Designing a minibinder against an SRPBCC family protein

An arginine projects from a helix of our target, an SRPBCC family protein from Secundilactobacillus collinoides, offering both a positive charge and a long aliphatic stem. Beside that helix runs an exposed beta strand, and together they form the site.

The target sequence is: MKKTVSVRQWIHAPVGDCYAWLADSDHDIAPQLVFFSKWHHSSVKLRNLVTVAGWLQEETTEAKYNELLRYKLKRRVPGTKTMNGQLTFFEHCGVTRVTWTVTFDVAAGVLTSAVGLTVTAISSRLYRRVLRACAVAVEG

The starting binder, 80 residues long, is: MRIYVQGTELIFEFDDGSEIFILLDNPDEPDEPAHTESDLYYYYLLIVGDSASPAERRRDRRAIRRAHRRYLRLRRARAA

A model of the two together, with the target as the first chain:
């Protein structure tokens, strides 16, 4: 079963600041949900994450400066088959709209609906917290 | 908090201008919606946690029910 959730934040700062903060940051991690995040030293496209759901590997699949970041999980979350994410950026009059969209394929047997809803809720709270942190950091 | 449906998405609009939206369509099984009303209320409770009063939760549950019913009507209209 596929689930799609999006989080959107308007940030009163230029898109370059928002993109740089989000694309290059180890500080987008909520300590309760992600315990460790580090770029793989032999590949700039891979990021390792140690989370409550286990060891994950994110691979950047597309990067358009100040417009788009797209990624997929090479190591899946237990109870999911796939996880893909993207961030899109749009600037108008010095204000940047950031949209973070994630799609999961959940397969947990009889618990699939409950797991899907819970993962979606935790993910959306995490993403909203990260975008809020970005706003605080770049707005001043 | 404002809660409404737009197209195929349920939108939770927060007072700070941020938004969370959940796709209501089920791409794997197009004949079935992805969520029941109870699923959406459970999700809402996880999103708001302790920040909503009982009165706010009752109001928001009614908004979720109205939005879900509107989605089901729009979905039936597209199938016709």
């Amino acid at each position: 079963m596929k689930k799609t959730v999006s989080v959107r934040q308007w940030i009163h700062a230029p898109v370059g600041d928002c993109y740089a903060w989000l694309a290059d940051s180890d500080h987008d991690i909520a300590p309760q949900l992600v315990f460790f995040s580090k770029w793989h030293h032999s590949s700039v496209k891979l990021r390792n994450l140690v989370t409550v759901a286990g060891w994950l590997q994110e691979e950047t699949t597309e990067a358009k400066y100040n417009e788009l970041l797209r990624y997929k999980l090479k190591r899946r979350v237990p109870g999911t088959k796939t996880m893909n994410g993207q961030l899109t950026f749009f600037e108008h009059c010095g204000v940047t709209r950031v949209t973070w969209t994630v799609t999961f394929d959940v397969a947990a047997g009889v618990l699939t609906s409950a797991v899907g809803l819970t993962v979606t809720a935790i993910s959306s709270r995490l993403y909203r917290r990260v975008l809020r942190a970005c706003a605080v950091a770049v707005e001043g | 908090m404002r809660i409404y449906v737009q197209g195929t998405e349920l939108i939770f609009e927060f007072d700070d201008g941020s938004e969370i939206f959940i796709l209501l369509d089920n791409p794997d099984e197009p004949d079935e919606p992805a969520h029941t009303e109870s699923d959406l209320y459970y999700y809402y409770l996880l999103i708001v946690g302790d920040s909503a009063s009982p009165a706010e939760r009752r109001r928001d549950r009614r908004a979720i029910r109205r939005a879900h019913r509107r989605y089901l009507r729009l979905r039936r209209a597209r199938a016709a």

All structures and binding outcomes here come from computer prediction, and none has been measured.

The arginine is the target's Arg128, met by the binder's Phe14, Asp16 and Ser18. The binder's third strand pairs with the target's strand at Thr4, Ser6 and Arg8, while its first helix lies against the target's helix from Leu117 to Arg125. Below, residues numbered 14 to 47 are the binder's, and all others are the target's. Each trial is compared with the working design, the best so far.

The first trial makes L23Y and Y42W, and predicted binding is unchanged. On the binder's strand, Tyr23 gains a hydrogen bond to the target's Ser6 but loses the backbone bond that leucine made to Thr4. On the helix, Trp42 keeps contact with Leu117 but lacks the tyrosine's hydrogen bond to Thr118. Gains and losses may cancel, and the starting binder stays.

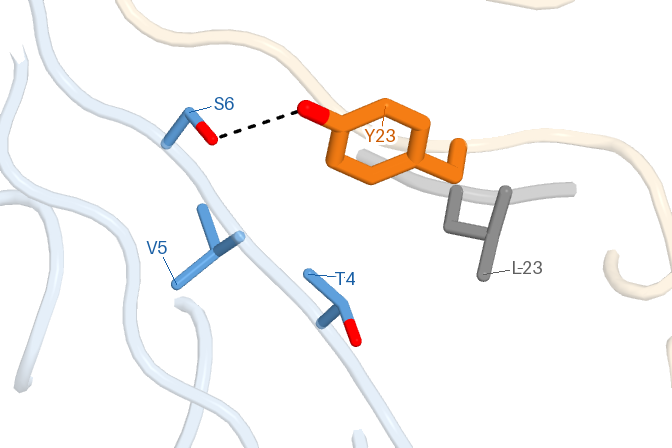
L23Y beside the target's Thr4, Val5 and Ser6, with the old side chain gray, the new one orange and target residues blue. Throughout, dashed lines are the polar contacts of just the one model drawn; the text follows the consensus of the predictions, so the two can differ.

Introduced into this binder, E19N and D39N are a predicted setback. Asn19 keeps the backbone pairing with the target's Arg8 but gives up the glutamate's salt bridge and side-chain packing, while Asn39 touches Leu117 as aspartate did. The lost hold on Arg8 is a plausible cause, though the pair cannot be separated.

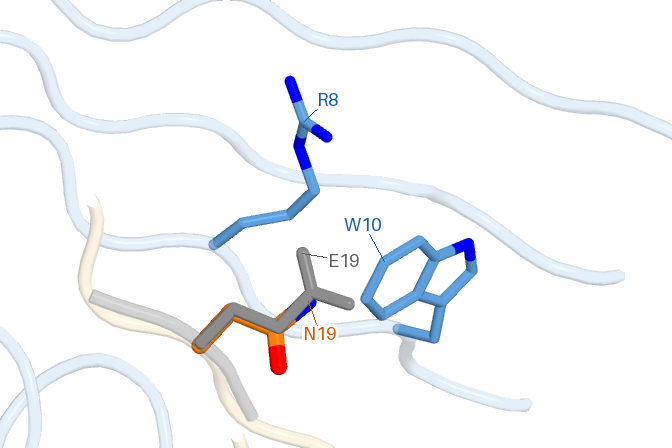
E19N near the target's Arg8 and Trp10.

If F14S and I20S are made, binding is likely to be poorer. Both remove hydrophobic bulk from the binder's sheet: Phe14 lay against the target's Arg128, and Ile20 against Ser124. The binder shifts, so that position 20 replaces 19 as the backbone partner of Arg8, and Asp16 and Ser18 let go of Arg128. The larger side chains probably help set the strand's register.

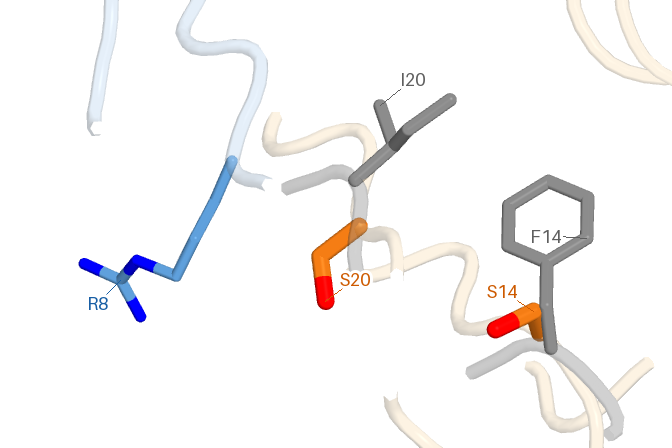
I20S and F14S with the target's Arg8, the old binder overlaid on the new pose.

For I20R with I47V, the prediction is greatly weakened binding. No reliable pose emerges, so new contacts cannot be read. Ile47 only grazed the target, whereas Ile20 sat against Ser124, near Arg125 and Arg128. Another positive charge there is likely to be unwelcome.

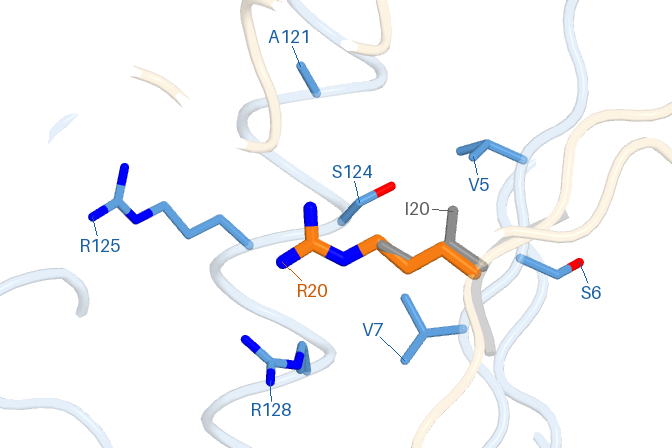
I20R among the target's Val7, Ser124, Arg125 and Arg128.

Together, E19L and F21I are a predicted improvement. Both strand positions keep their backbone hydrogen bonds. Leu19 trades the salt bridge for packing against the target's Arg8 and Trp10, and Ile21 covers Ser6 and Arg8 as phenylalanine did. The salt bridge is evidently dispensable here. Leucine's added nonpolar contact and isoleucine's preference for strands may each contribute, and both substitutions enter the working design.

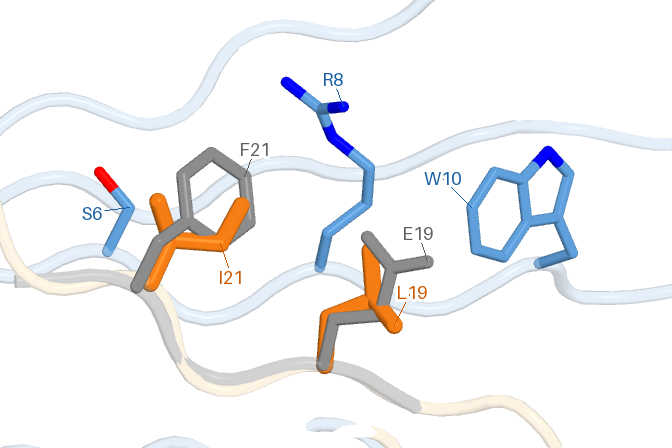
F21I and E19L facing the target's Ser6, Arg8 and Trp10.

With F14H and H35F, binding is likely to be comparable. The ring of His14 rests against the target's Arg128 as phenylalanine's did, and Phe35, in a loop, adds Leu117 to the existing contact with Lys3. The extra contact brings no net benefit, and neither substitution is kept.

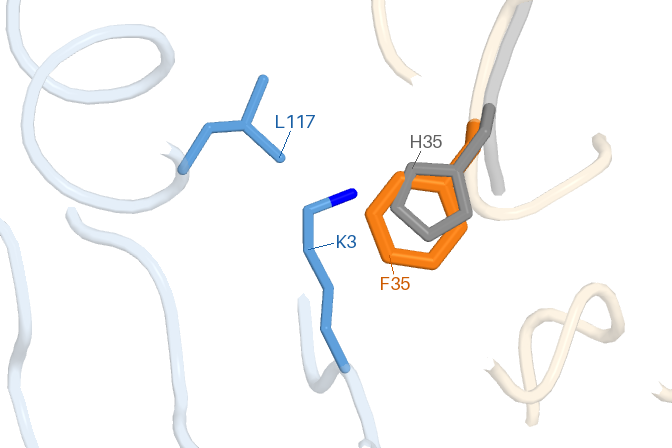
H35F beside the target's Lys3 and Leu117.

The next trial pairs F14E with I20W, and predicted binding falls sharply. Again the binder cannot be placed with confidence. Both original residues lay against the target's Arg128. Glutamate might seem a natural partner for it, but it removes a nonpolar surface, and tryptophan may be too large for the space Ile20 fills.

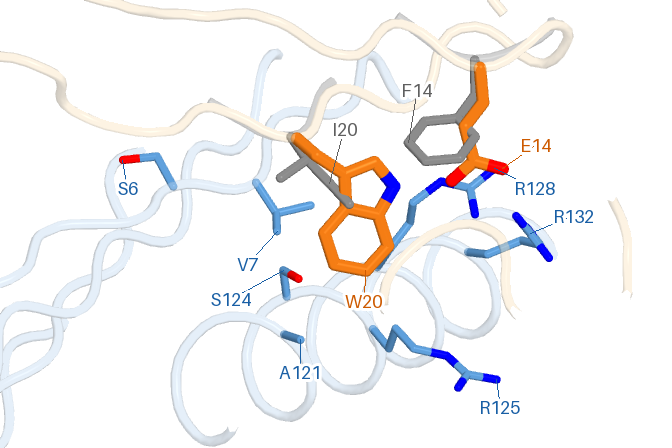
I20W and F14E near the target's Ser124, Arg125 and Arg128, the variant overlaid on the earlier pose.

In this binder, H35K and I47D are expected to set binding back. Histidine leaned against the target's Lys3, and Lys35 now puts a like charge beside it. Asp47 touches Ala121 and hydrogen bonds to Ser124, where isoleucine made only glancing contact. Repulsion in the loop, or the cost of stripping water from a carboxylate, could outweigh that new bond.

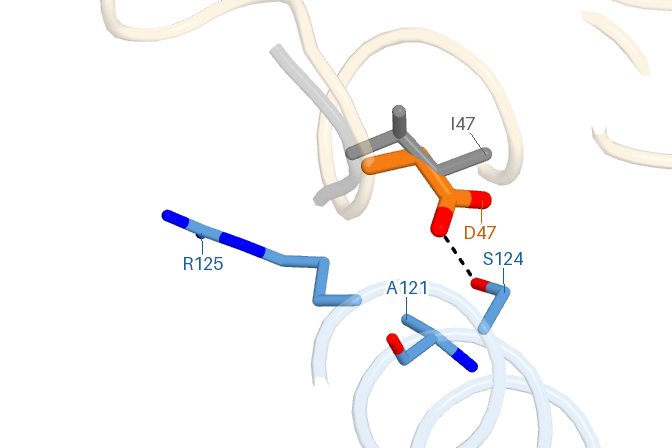
I47D next to the target's Ala121, Ser124 and Arg125.

If L19V and Y42K are made, binding is likely to be similar, and the working design stands. Val19 keeps its backbone bond but loses side-chain contact with the target's Arg8 and Trp10. Lys42 still meets Leu117, presumably through its aliphatic stem. This tempers our reading of Leu19, since its packing can go without an evident net cost.

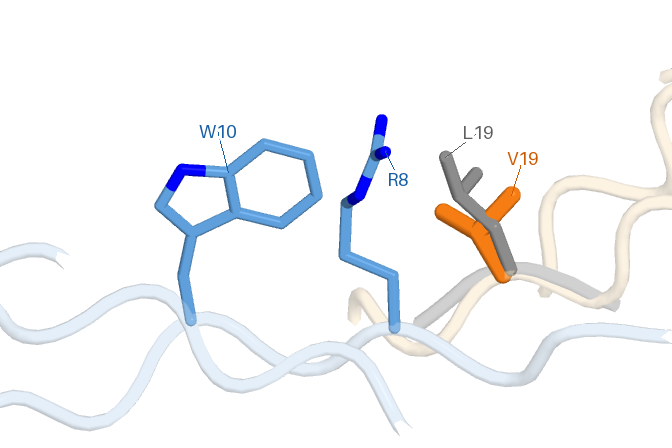
L19V opposite the target's Arg8 and Trp10.

For I21P with L46I, the prediction is much weaker binding. Proline has no amide hydrogen, and the backbone bond from position 21 to the target's Ser6 disappears, along with the neighboring bond from Leu23 to Thr4. Ile46 retains leucine's contacts with Ala121 and Arg125 and adds Ile122. The broken strand pairing is the likelier cause.

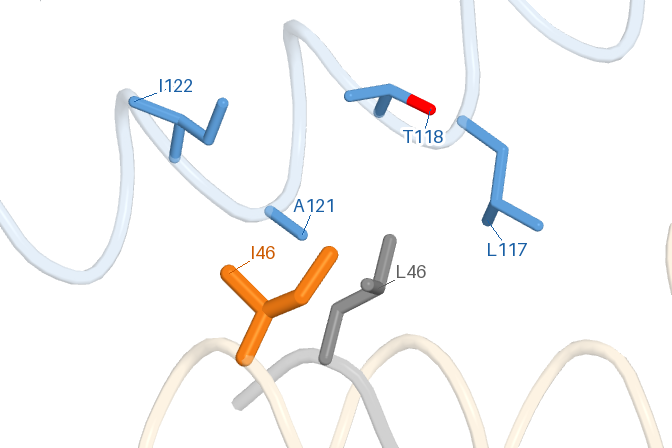
L46I beside the target's Leu117, Thr118, Ala121 and Ile122.

The loop substitutions D16S and D28A are a predicted setback. Asp16 formed salt bridges with the target's Arg128 and Arg132, whereas serine offers only a hydrogen bond to Arg128. Asp28 merely brushed Lys2, and alanine makes no lasting contact. Losing negative charge beside the arginines probably matters more.

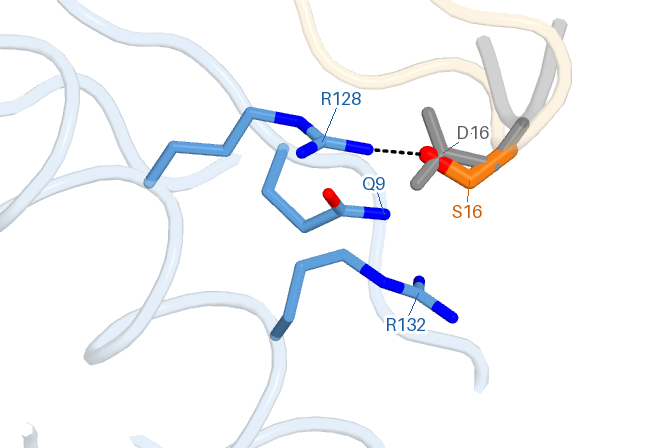
D16S near the target's Gln9, Arg128 and Arg132.

If P33E and Y42M are made, binding is likely to be better. Neither proline nor glutamate at loop position 33 makes lasting contact with the target, and Met42 lies against Leu117 as tyrosine did. Elsewhere Ile22 gains contact with Thr120, while some contacts with Lys3 and Arg8 fade. These changes do not clearly explain the gain. Both substitutions join the working design.

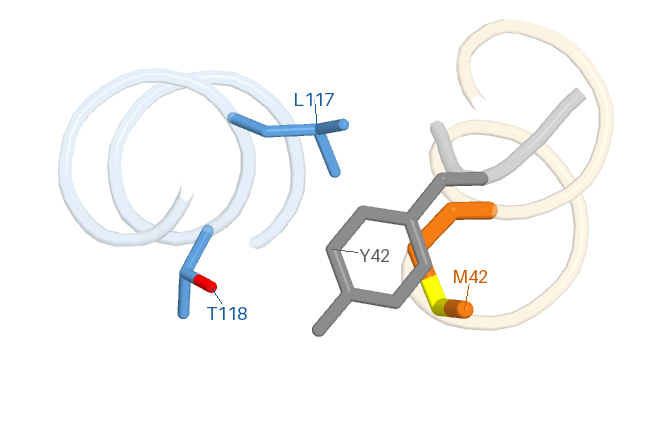
Y42M beside the target's Leu117 and Thr118.

Combining F14H with I20Y greatly weakens predicted binding. His14 stays against the target's Arg128 and adds a hydrogen bond. Tyr20 keeps Arg128 but exchanges Ser124 for Val7, and Asp16 loses its bridge to Arg132. Since F14H was tolerated in an earlier pairing, suspicion falls on tyrosine, whose ring may fit poorly between the target's strand and helix.

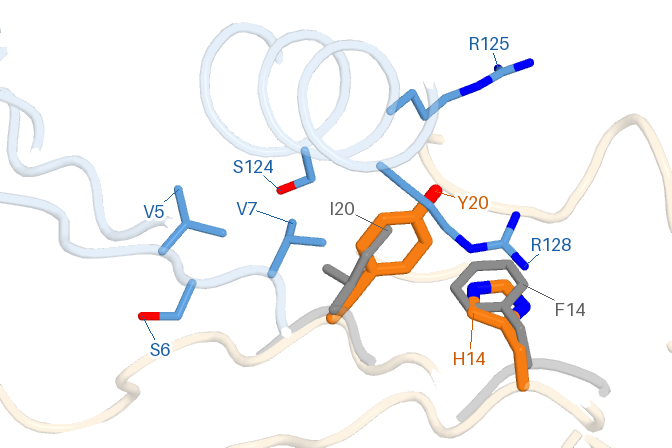
I20Y and F14H near the target's Val7, Ser124 and Arg128.

Introduced together, D39T and M42L are predicted to be neutral, and are not kept. On the binder's helix, Leu42 takes over methionine's contact with the target's Leu117, while Thr39 draws back from it and Leu46 gains contact. This hydrophobic spot seems to accept several arrangements.

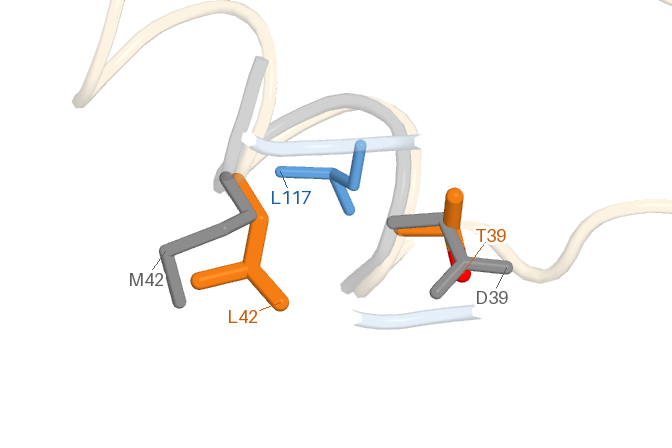
M42L and D39T around the target's Leu117.

With S18R and E29Q, binding is likely to be far poorer. Ser18 hydrogen bonded to the target's Arg128. Arg18 bonds to Gln9 instead and brings positive charge close to Arg128 and Arg132, while Asp16 loses its bridge to Arg128. Gln29 preserves the loop's hydrogen bond to the Lys2 backbone, so repulsion at position 18 is the natural inference.

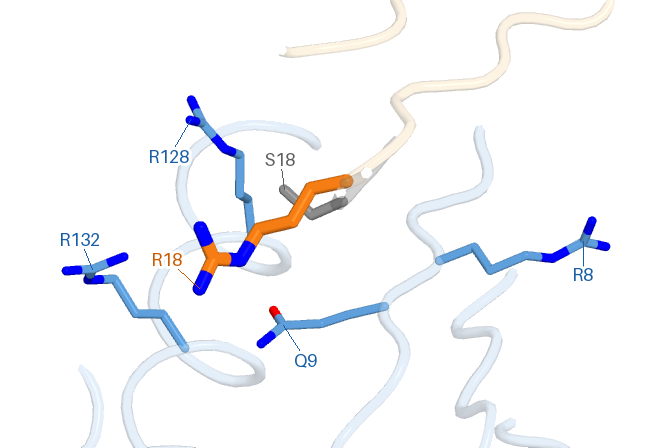
S18R among the target's Gln9, Arg128 and Arg132.

For D16E with S18M, predicted binding is unchanged. Glu16 keeps the salt bridge to the target's Arg132 but not to Arg128. Met18 replaces serine's hydrogen bond with packing across Val7, Gln9 and both arginines. A long side chain can apparently fit here when uncharged, but the working design stays as it is.

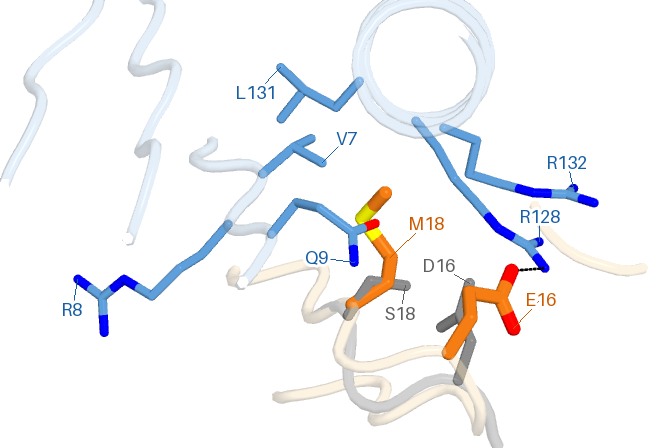
S18M and D16E with the target's Val7, Gln9, Arg128 and Arg132.

Paired with I22N, D16E is a large predicted setback. Asn22 gives up isoleucine's contact with the target's Thr120, and the strand slips: binder positions 18, 20 and 22 now pair with Arg8, Ser6 and Thr4, in place of 19, 21 and 23. Glu16 bonds to Gln9 and Trp10 and loses the salt bridges. As D16E was tolerated alongside S18M, the loss of hydrophobic Ile22 is the stronger suspect.

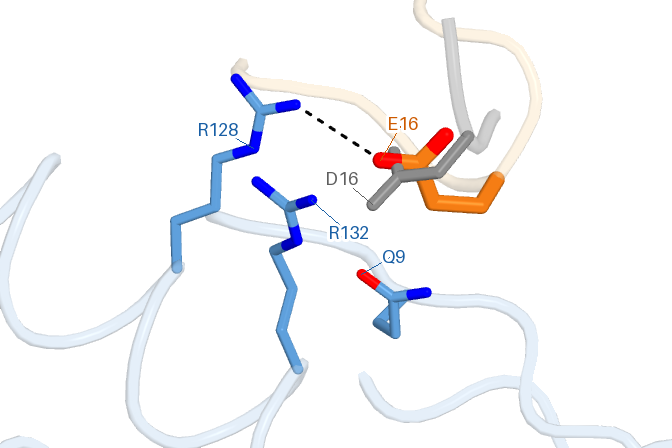
D16E near the target's Gln9, Arg128 and Arg132.

If N26E and D39E are made, binding is likely to be comparable. Where asparagine only skimmed the target's Lys2, Glu26 lies along Lys2 and Lys3 and hydrogen bonds to Thr4. Glu39 loosens the contact with Leu117. The busier loop yields no net gain, and neither substitution is adopted.

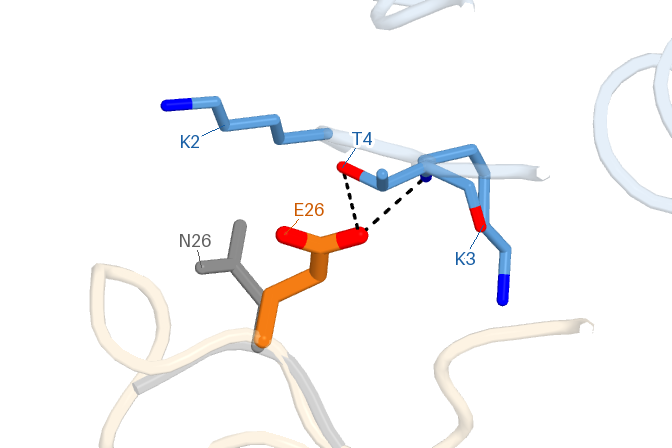
N26E beside the target's Lys2, Lys3 and Thr4.

For F14M with I21L, the prediction is again no change, so neither is kept. Met14 rests against the target's Arg128 in place of phenylalanine, and Leu21 preserves both the backbone bond and the packing at Ser6. Position 14 does not appear to require a ring, nor position 21 a beta branch.

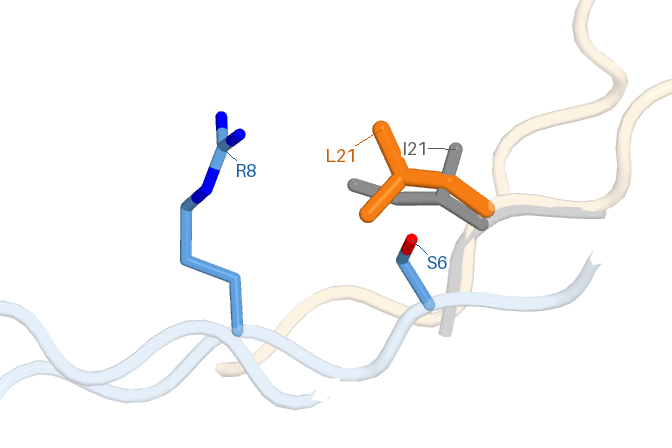
I21L facing the target's Ser6 and Arg8.

The best design overall carries E19L, F21I, P33E and Y42M. It is predicted to bind far better than the starting binder, with a confidently modelled interface.

Its sequence is: MRIYVQGTELIFEFDDGSLIIILLDNPDEPDEEAHTESDLYMYYLLIVGDSASPAERRRDRRAIRRAHRRYLRLRRARAA

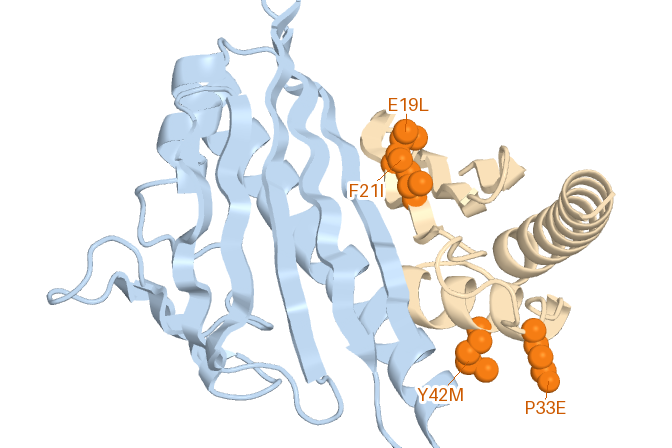
The final complex, with the target pale blue, the binder pale orange and side chains that differ from the start as orange spheres.

What does this target want? Substitutions came in pairs, so preferences at single positions are inferences. The predictions favor an unbroken binder strand, with positions 19, 21 and 23 paired to the target's Arg8, Ser6 and Thr4. Aliphatic side chains suit 19 and 21, and proline should be kept out. On the other face, they favor isoleucine at 20 and 22, against Ser124, Arg128 and Thr120. Every variant replacing either fares worse in prediction, whether the newcomer is small, polar, charged or aromatic.

Around the target's Arg128 and Arg132, the predictions favor a sizable uncharged side chain at binder position 14, an acid at 16, and an uncharged residue such as serine or methionine at 18. Along the binder's helix, Met42, Tyr43, Leu46 and Ile47 cover the target's surface from Leu117 to Ala121. Position 42 is permissive provided it supplies some nonpolar surface, while 47 seems better left hydrophobic. Avoid positive charge at 18, 20 and 35, which face the target's arginines or Lys3, and do not assume that an added contact means stronger predicted binding.